# Design review: a minibinder against bacterial 3-dehydroquinate dehydratase

The target was bacterial 3-dehydroquinate dehydratase.

Target sequence: MKILVVNGPNLNLLGTREPEIYGTVSMEELKGMIAGRALQIGAEVEFFQSNQEGEIIDFIHRYRDADGMIINPAALTHTSFAIRDAISAVDMTAVEVHLSNIHSREEFRRISLIAPVCIGQISGFGIGSYFLGLEALVNHLGKGNTPGVGNV

Starting binder: SMEIIMRNKKEGYAYMVDIERFIEDGETKYDVILKNLDSGKEIELDADEAISVDENGFIYPDFNFILSMFKKKLLN

Backbone model:
């Protein structure tokens, strides 16, 4: 099972902003933690981060044969019909994740253009949002592989 | 606060779990709200049944319990 983990603008700086919430976990440390957890549940992961909308779209197209995707679109959450359309066009099974709760902020920041083409959205658990997203995605994709675990 | 939204396209429903942490009388406590995103109906869940919290403060929702309560209370 192959899962994409896609991170939008500025997430390469993880661990240097809001350290009081997440500690000093860097994006490289987070990648290692996600890869380790994925291996435990029978998945391999392909990581990508870009500050450029078009590079994210090209990555989704290039890896369209992946089984699923975890995406943290960062600020592109509220502006990118192009990423939304890319996910839909390749029929990617996706879970949207955020470190903080986007729904408790200004009204225009509450709206996700990405959410309607995803199977779920998880926000406000810090780096835990990625792990909950991985669990939800693998459980959704592996319905016959995990007897006794209901769909989330 | 923390939020989980899940959608089941095959069965045609969507739900949200909203978890809010607060301090009451020196103790950390949680409110857990389960909402049907189609009808707008919601219920408060017993936090002790709906979530577990580890020593580091990480929250682990019991999705089987949550989905059971959603189907029992919010779909019918």
């Amino acid at each position: 099972m192959k899962i994409l983990v896609v991170n939008g603008p500025n997430l390469n700086l993880l661990g240097t902003r809001e350290p009081e919430i997440y500690g000093t976990v860097s994006m490289e440390e987070l990648k290692g933690m996600i890869a380790g957890r994925a291996l435990q549940i029978g998945a391999e992961v392909e990581f990508f981060q870009s500050n450029q909308e078009g590079e994210i779209i090209d990555f989704i197209h290039r890896y369209r044969d992946a089984d699923g995707m975890i995406i943290n679109p960062a600020a592109l959450t509220h502006t990118s019909f192009a990423i939304r359309d890319a996910i839909s066009a390749v029929d990617m099974t996706a879970v949207e994740v955020h470190l903080s709760n986007i729904h408790s902020r200004e009204e225009f920041r509450r709206i996700s253009l990405i959410a309607p083409v995803c199977i779920g959205q998880i926000s406000g658990f810090g780096i835990g949002s990625y792990f909950l997203g991985l669990e939800a995605l693998v459980n959704h994709l592996g319905k016959g592989n995990t007897p006794g675990v209901g769909n989330v | 606060s923390m939020e989980i939204i899940m959608r089941n396209k095959k069965e045609g429903y969507a739900y949200m779990v909203d978890i809010e942490r607060f301090i009451e009388d020196g103790e950390t406590k949680y409110d857990v709200i389960l909402k049907n995103l189609d009808s707008g109906k919601e219920i408060e869940l017993d936090a002790d049944e709906a979530i577990s919290v580890d020593e580091n403060g990480f929250i682990y929702p019991d999705f089987n319990f949550i989905l059971s309560m959603f189907k029992k209370k919010l779909l019918n």

All structures and effects on binding described here were predicted by computation, and none was measured.

## The first strand and the helix

Round 1 combined S1N at the binder's N-terminus with N64G in its helix, and predicted affinity stayed about the same. S1 had hydrogen-bonded to target N101, which the asparagine only grazed, while G64 gave up a faint contact with target G150. Neither contact appeared essential, and the starting design remained the template.

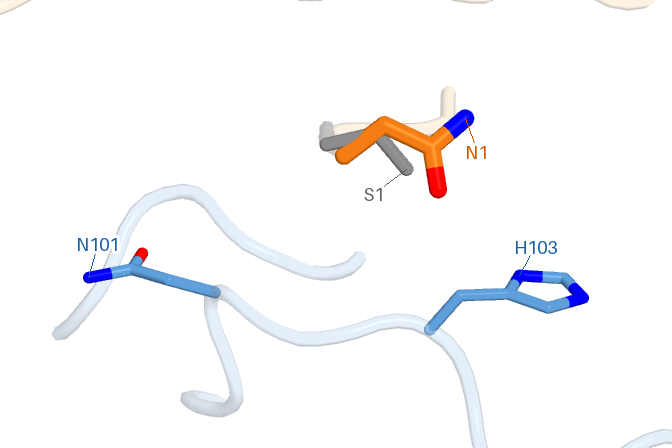
Binder substitution S1N is shown with target N101 and H103, with the old side chain gray, the new one orange and target residues blue. The close-ups each come from a single predicted structure, whose polar contacts are dashed; only those that persist from model to model count as bonds in the text.

In round 2, E3F in the first strand and F63L in the helix were together expected to enhance affinity. F3 kept the backbone hydrogen bond to target S123 and traded a hydrogen bond with target H103 for packing against Q121 and S123. Binder position 63 shifted from target V152 to E135, while binder L67 picked up V152 and binder P61 reached target F125. Neither substitution could be credited alone, and both entered the template.

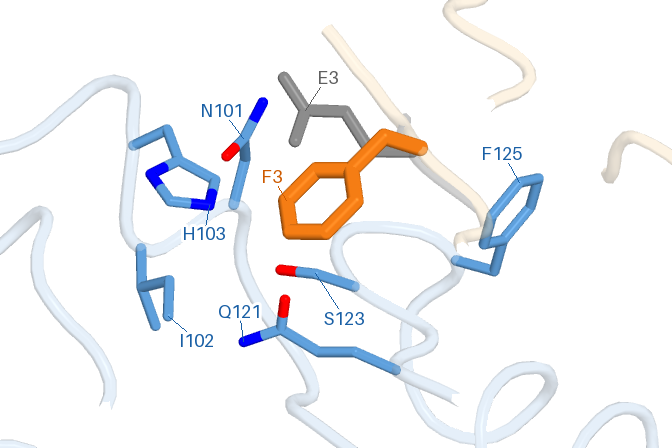
Binder substitution E3F is shown with target H103, Q121 and S123.

Round 3 paired S1K with M6N in the first strand, and predicted affinity decreased sharply. Binder S1 had only brushed the target in this template, whereas M6 lay against target I119, G120, A136 and V152. The variant could not be placed reliably and was dropped. A polar amide in that nonpolar patch was a plausible cause, though it was not tested alone.

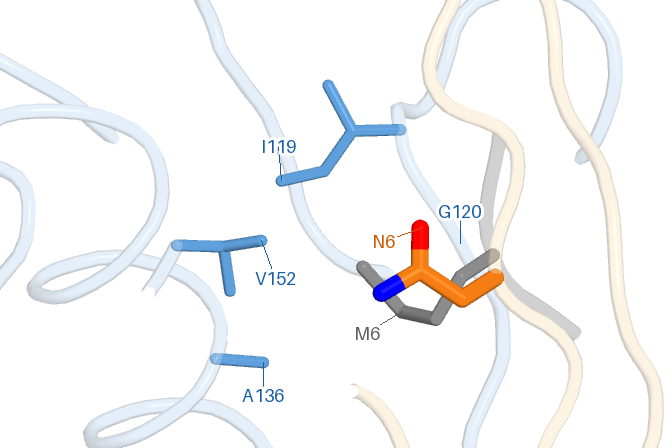
Binder substitution M6N is shown with target I119, G120, A136 and V152.

## The sixth strand and its neighbours

Round 4 made the reversion F3E along with P61A in the sixth strand, a pair that was expected to help. E3 kept only the backbone bond to target S123, and A61 touched target F125 and L132 more lightly than proline had. Binder F58 now met target I127 and binder Y60 met target F131 and L132, although binder L67 left target V152. Removing the proline may have let the strand settle against the target helix, but its share was not isolated. Both substitutions were carried forward.

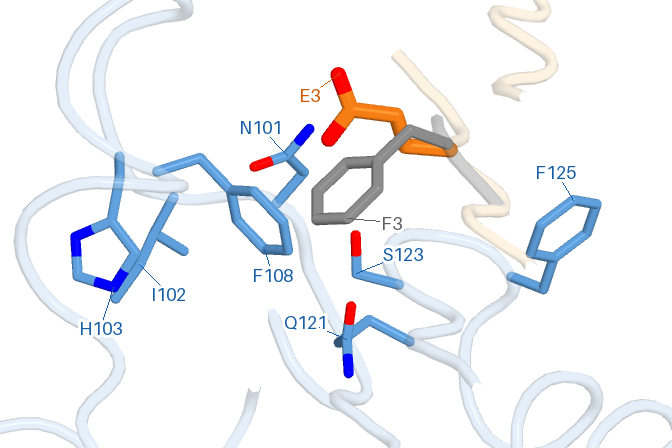
Binder substitution F3E is shown with target N101, H103, Q121 and S123.

With L63Y alone in round 5, predicted affinity increased. The tyrosine kept the leucine's packing against target E135 and A136 and added a hydrogen bond to the backbone of target L132. Binder I4 and I5 gained packing on target L132 and Q121, respectively, and binder N64 hydrogen-bonded to target N139. A broad aromatic ring probably fitted this helical surface better than leucine. This design became the template.

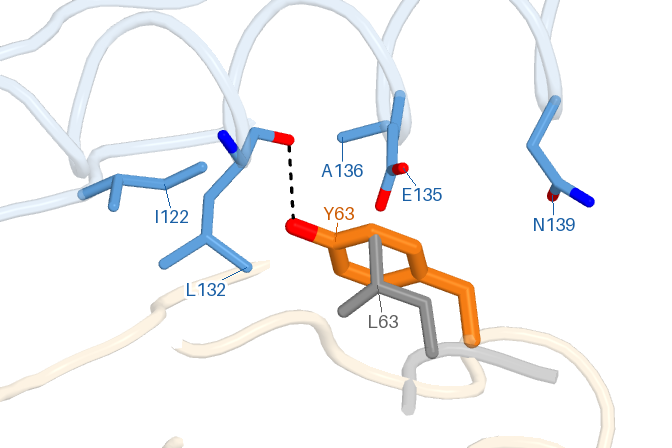
Binder substitution L63Y is shown with target L132, E135, A136 and N139.

Round 6 introduced I4Y in the first strand and A61V in the sixth, which were expected to reduce affinity greatly. Y4 still lay against target I122 and F125 but lost L132, against which V61 now packed. Binder Y63 lost its bond to target L132 and its contact with E135, and binder M6 left target G120. Two larger side chains may have crowded the same patch, and neither was kept.

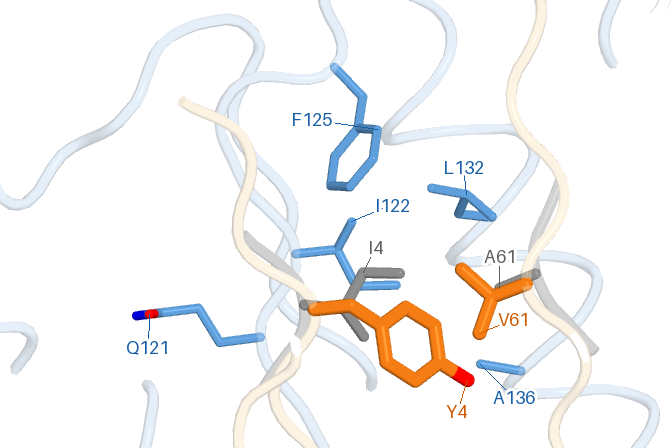
Binder substitutions I4Y and A61V are shown with target I122, F125 and L132.

## Along the paired strands

In round 7, N8I at the end of the first strand and K9S in the following loop were expected to hurt badly. N8 had made no lasting target contact, while K9 had hydrogen-bonded to the backbone of target P116. No dependable complex emerged, so the loss of that bond was only one possible explanation. The template stood.

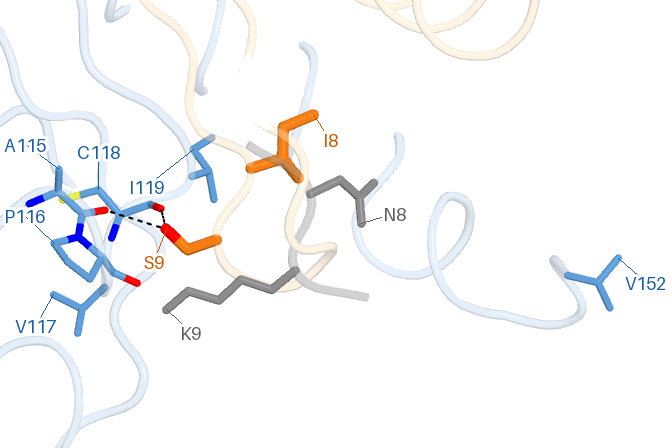
Binder substitutions N8I and K9S are shown with target P116, V117 and C118.

Round 8 brought together I5Y and Y63F, and predicted affinity decreased steeply. Y5 kept the backbone pairing with target Q121, but its side chain exchanged target F108 for H103. F63 stayed on the target helix without the hydrogen bond to L132. New bonds from binder R7 to the backbone of target P116 and C118 evidently did not compensate, and the pair was discarded.

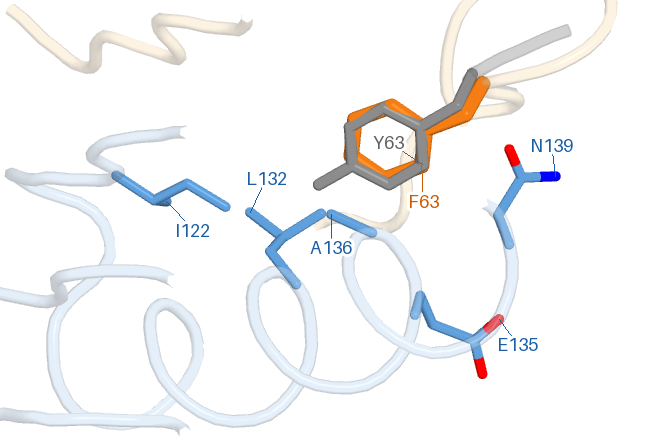
Binder substitution Y63F is shown with target L132, E135 and A136.

Round 9, with E3R in the first strand and F58N in the sixth, was expected to reduce affinity. R3 replaced a hydrogen bond to target N101 with packing on H103. F58 had covered target I127 and F131, whereas the smaller, polar asparagine scarcely reached I127 and G128. Lost hydrophobic contact was a likely cause, though binder I5 also lost packing on target Q121, and binder N64 its bond to target K143. Neither substitution was retained.

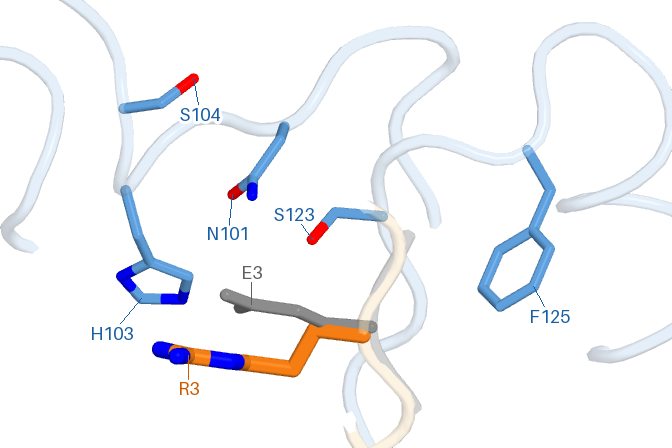
Binder substitution E3R is shown with target N101, H103 and S123.

## The periphery and the target's helical face

E20R, in the binder's second strand, left predicted affinity essentially unchanged in round 10. Neither side chain held a target contact, which probably explained why charge reversal was tolerated. The bond from binder N64 to target K143 disappeared at no evident cost, and the template stayed as it was.

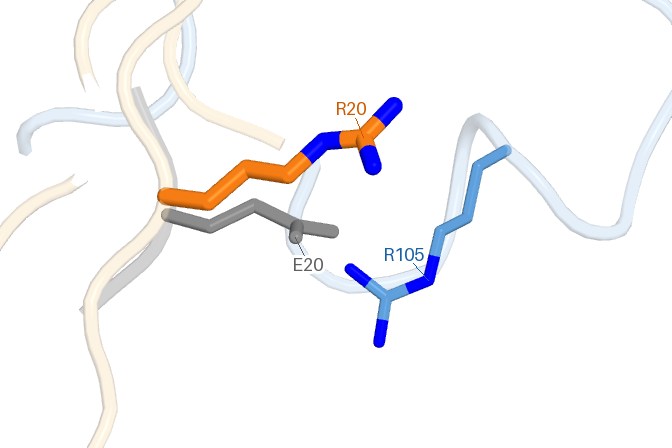
Binder substitution E20R is shown with target R105.

In round 11, Y63M alone was expected to reduce affinity severely. Methionine lost the tyrosine's bond to target L132 and its packing on E135 and A136, merely skimming N139. A flexible chain apparently could not fill the ring's place, so Y63 was kept.

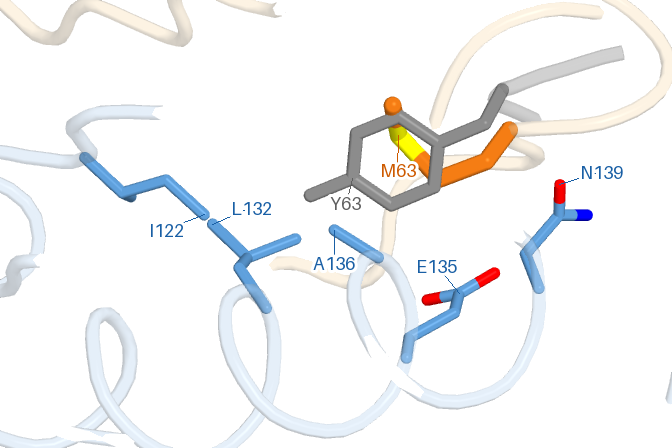
Binder substitution Y63M is shown with target L132, E135, A136 and N139.

Round 12 removed two hydroxyls through Y60F and Y63F, with little change in predicted affinity. F60 lost the hydrogen bond to target R37 but rested against R37, F131 and E135, and F63 rested against target L132, E135 and A136. This suggested that the rings mattered more than their hydrogen bonds, and it pointed to I5Y as the likelier liability in round 8. The template kept both tyrosines.

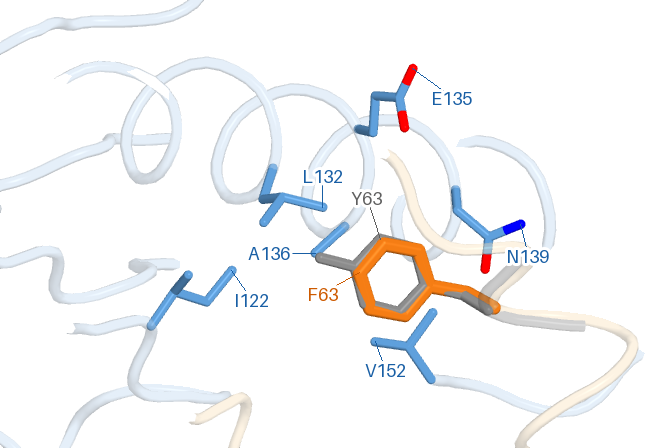
Binder substitution Y63F is shown with target L132, E135, A136 and V152.

## The ends of the first strand and the polar rim

Round 13 combined E3L and E20A, which were expected neither to help nor to hurt. L3 kept the backbone bond to target S123 and leaned on H103 instead of bonding to N101, while binder position 20 stayed out of contact. The glutamate at binder position 3 seemed replaceable, but the template was unchanged.

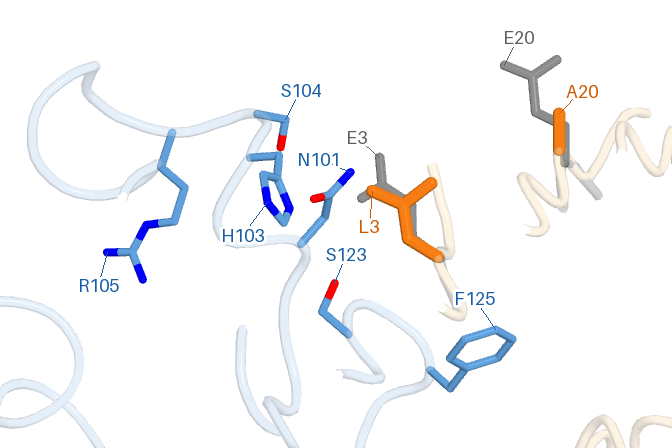
Binder substitutions E3L and E20A are shown with target N101, H103, R105 and S123.

With R7S in round 14, predicted affinity decreased. Both residues made the same backbone bond from the first strand to target I119, so the contacts did not explain the loss. The template retained R7.

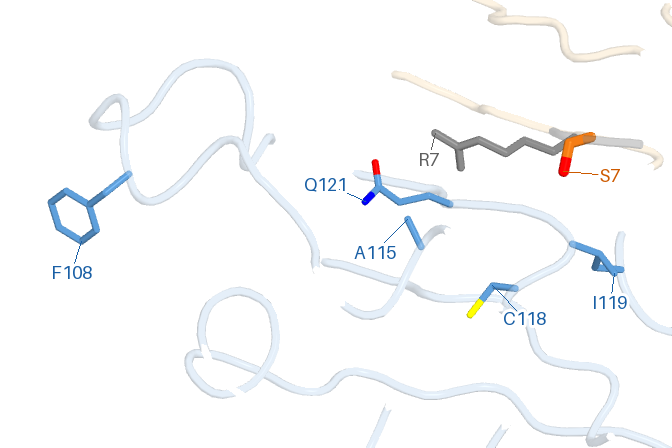
Binder substitution R7S is shown with target F108, C118 and I119.

Round 15 paired Y60F with N64S, and predicted affinity held about level. F60 still lay against target R37 but lost the hydrogen bond to it and the contact with E135. S64 bonded to target N139 but no longer to K143. The lost contacts appeared dispensable, and the pair was not adopted.

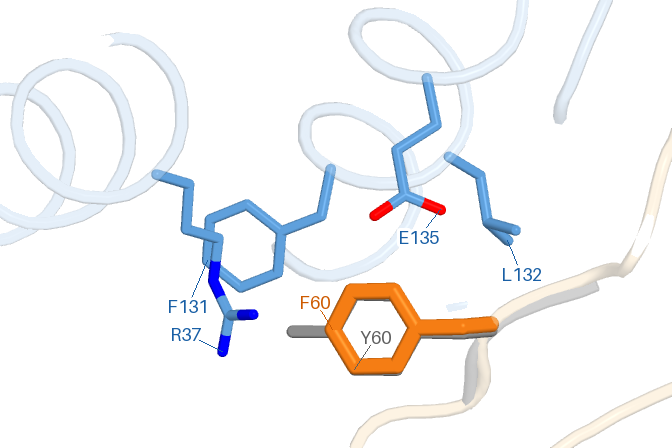
Binder substitution Y60F is shown with target R37, F131 and E135.

In round 16, R7D was expected to hurt severely. Where arginine had paired with the backbone of target I119, the aspartate variant had no trustworthy bound arrangement and was rejected. The reversed charge or aspartate's poor fit to β-strands might have been responsible.

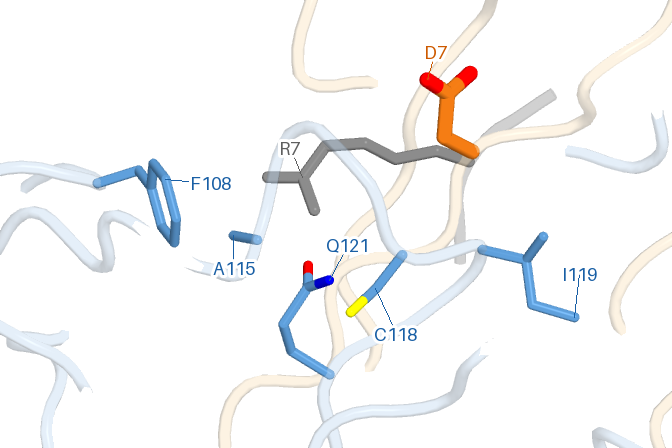
Binder substitution R7D is shown laid onto the template's pose, with target F108, C118 and I119.

Round 17 joined E3A with R7M and was expected to reduce affinity. Both backbone bonds survived, and M7 added packing on target F108 and I119, but A3 lost the bond to target N101 and binder M6 slipped off target G120. Since position 3 had tolerated leucine, losing the arginine, perhaps its charge, seemed the likelier cause. Neither substitution was carried forward.

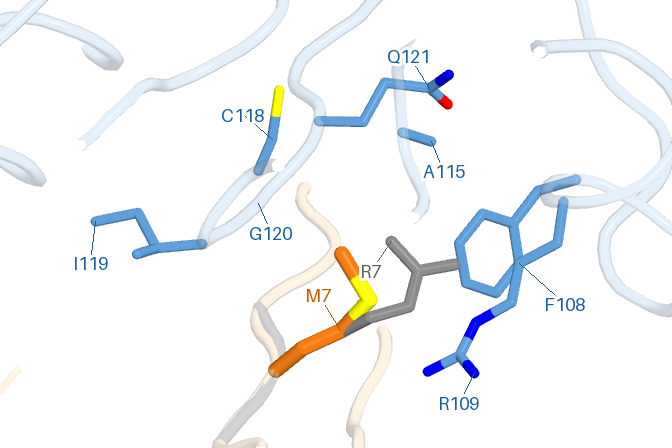
Binder substitution R7M is shown with target F108, I119 and G120.

E3N in round 18 made no appreciable difference to predicted affinity. Asparagine kept the backbone pairing with target S123 and bonded to that residue in place of N101, again suggesting latitude in this side chain. The template kept E3.

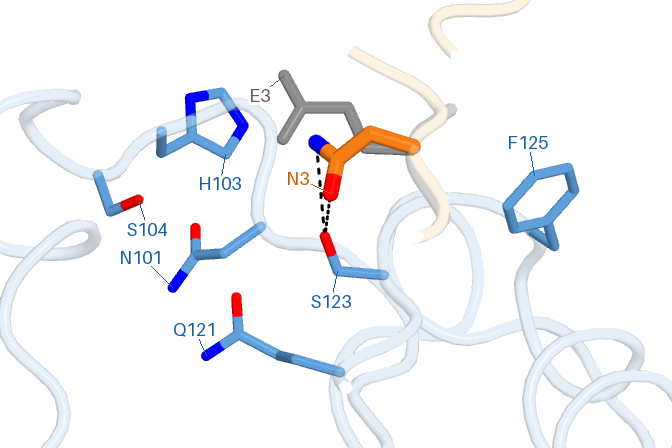
Binder substitution E3N is shown with target N101, H103 and S123.

## The whole interface

The best design was the template from round 5. It differed from the start only by P61A and F63Y, its predicted affinity was far higher, and its interface was modelled with confidence.

Final binder: SMEIIMRNKKEGYAYMVDIERFIEDGETKYDVILKNLDSGKEIELDADEAISVDENGFIYADYNFILSMFKKKLLN

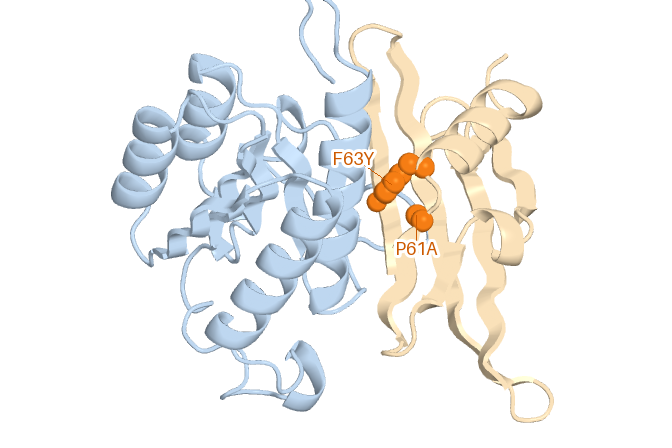
The whole final complex is shown with the target pale blue, the binder pale orange and the side chains changed by P61A and F63Y as orange spheres.

The predictions favored a binder strand paired through the backbone of positions 3, 5 and 7 with target S123, Q121 and I119. Nonpolar side chains accompanied that pairing: binder I4 on target I122, F125 and L132, binder I5 on target F108, and binder M6 on target I119, G120 and A136. Binder M2, I19 and I59 also gathered around target F125. Arginine was the preferred residue among those tried at binder position 7, while positions 3, 20 and 64 tolerated change.

Against the target's helical face, the predictions favored an aromatic ring at binder position 63, and the best design combined it with F58, an aromatic residue at 60 and a small alanine at 61. They argued directly against methionine at 63 and serine or aspartate at 7. On the weaker evidence of paired substitutions, they also discouraged tyrosine at 4 or 5, valine at 61, asparagine at 6 or 58, methionine at 7, and the combination of N8I and K9S.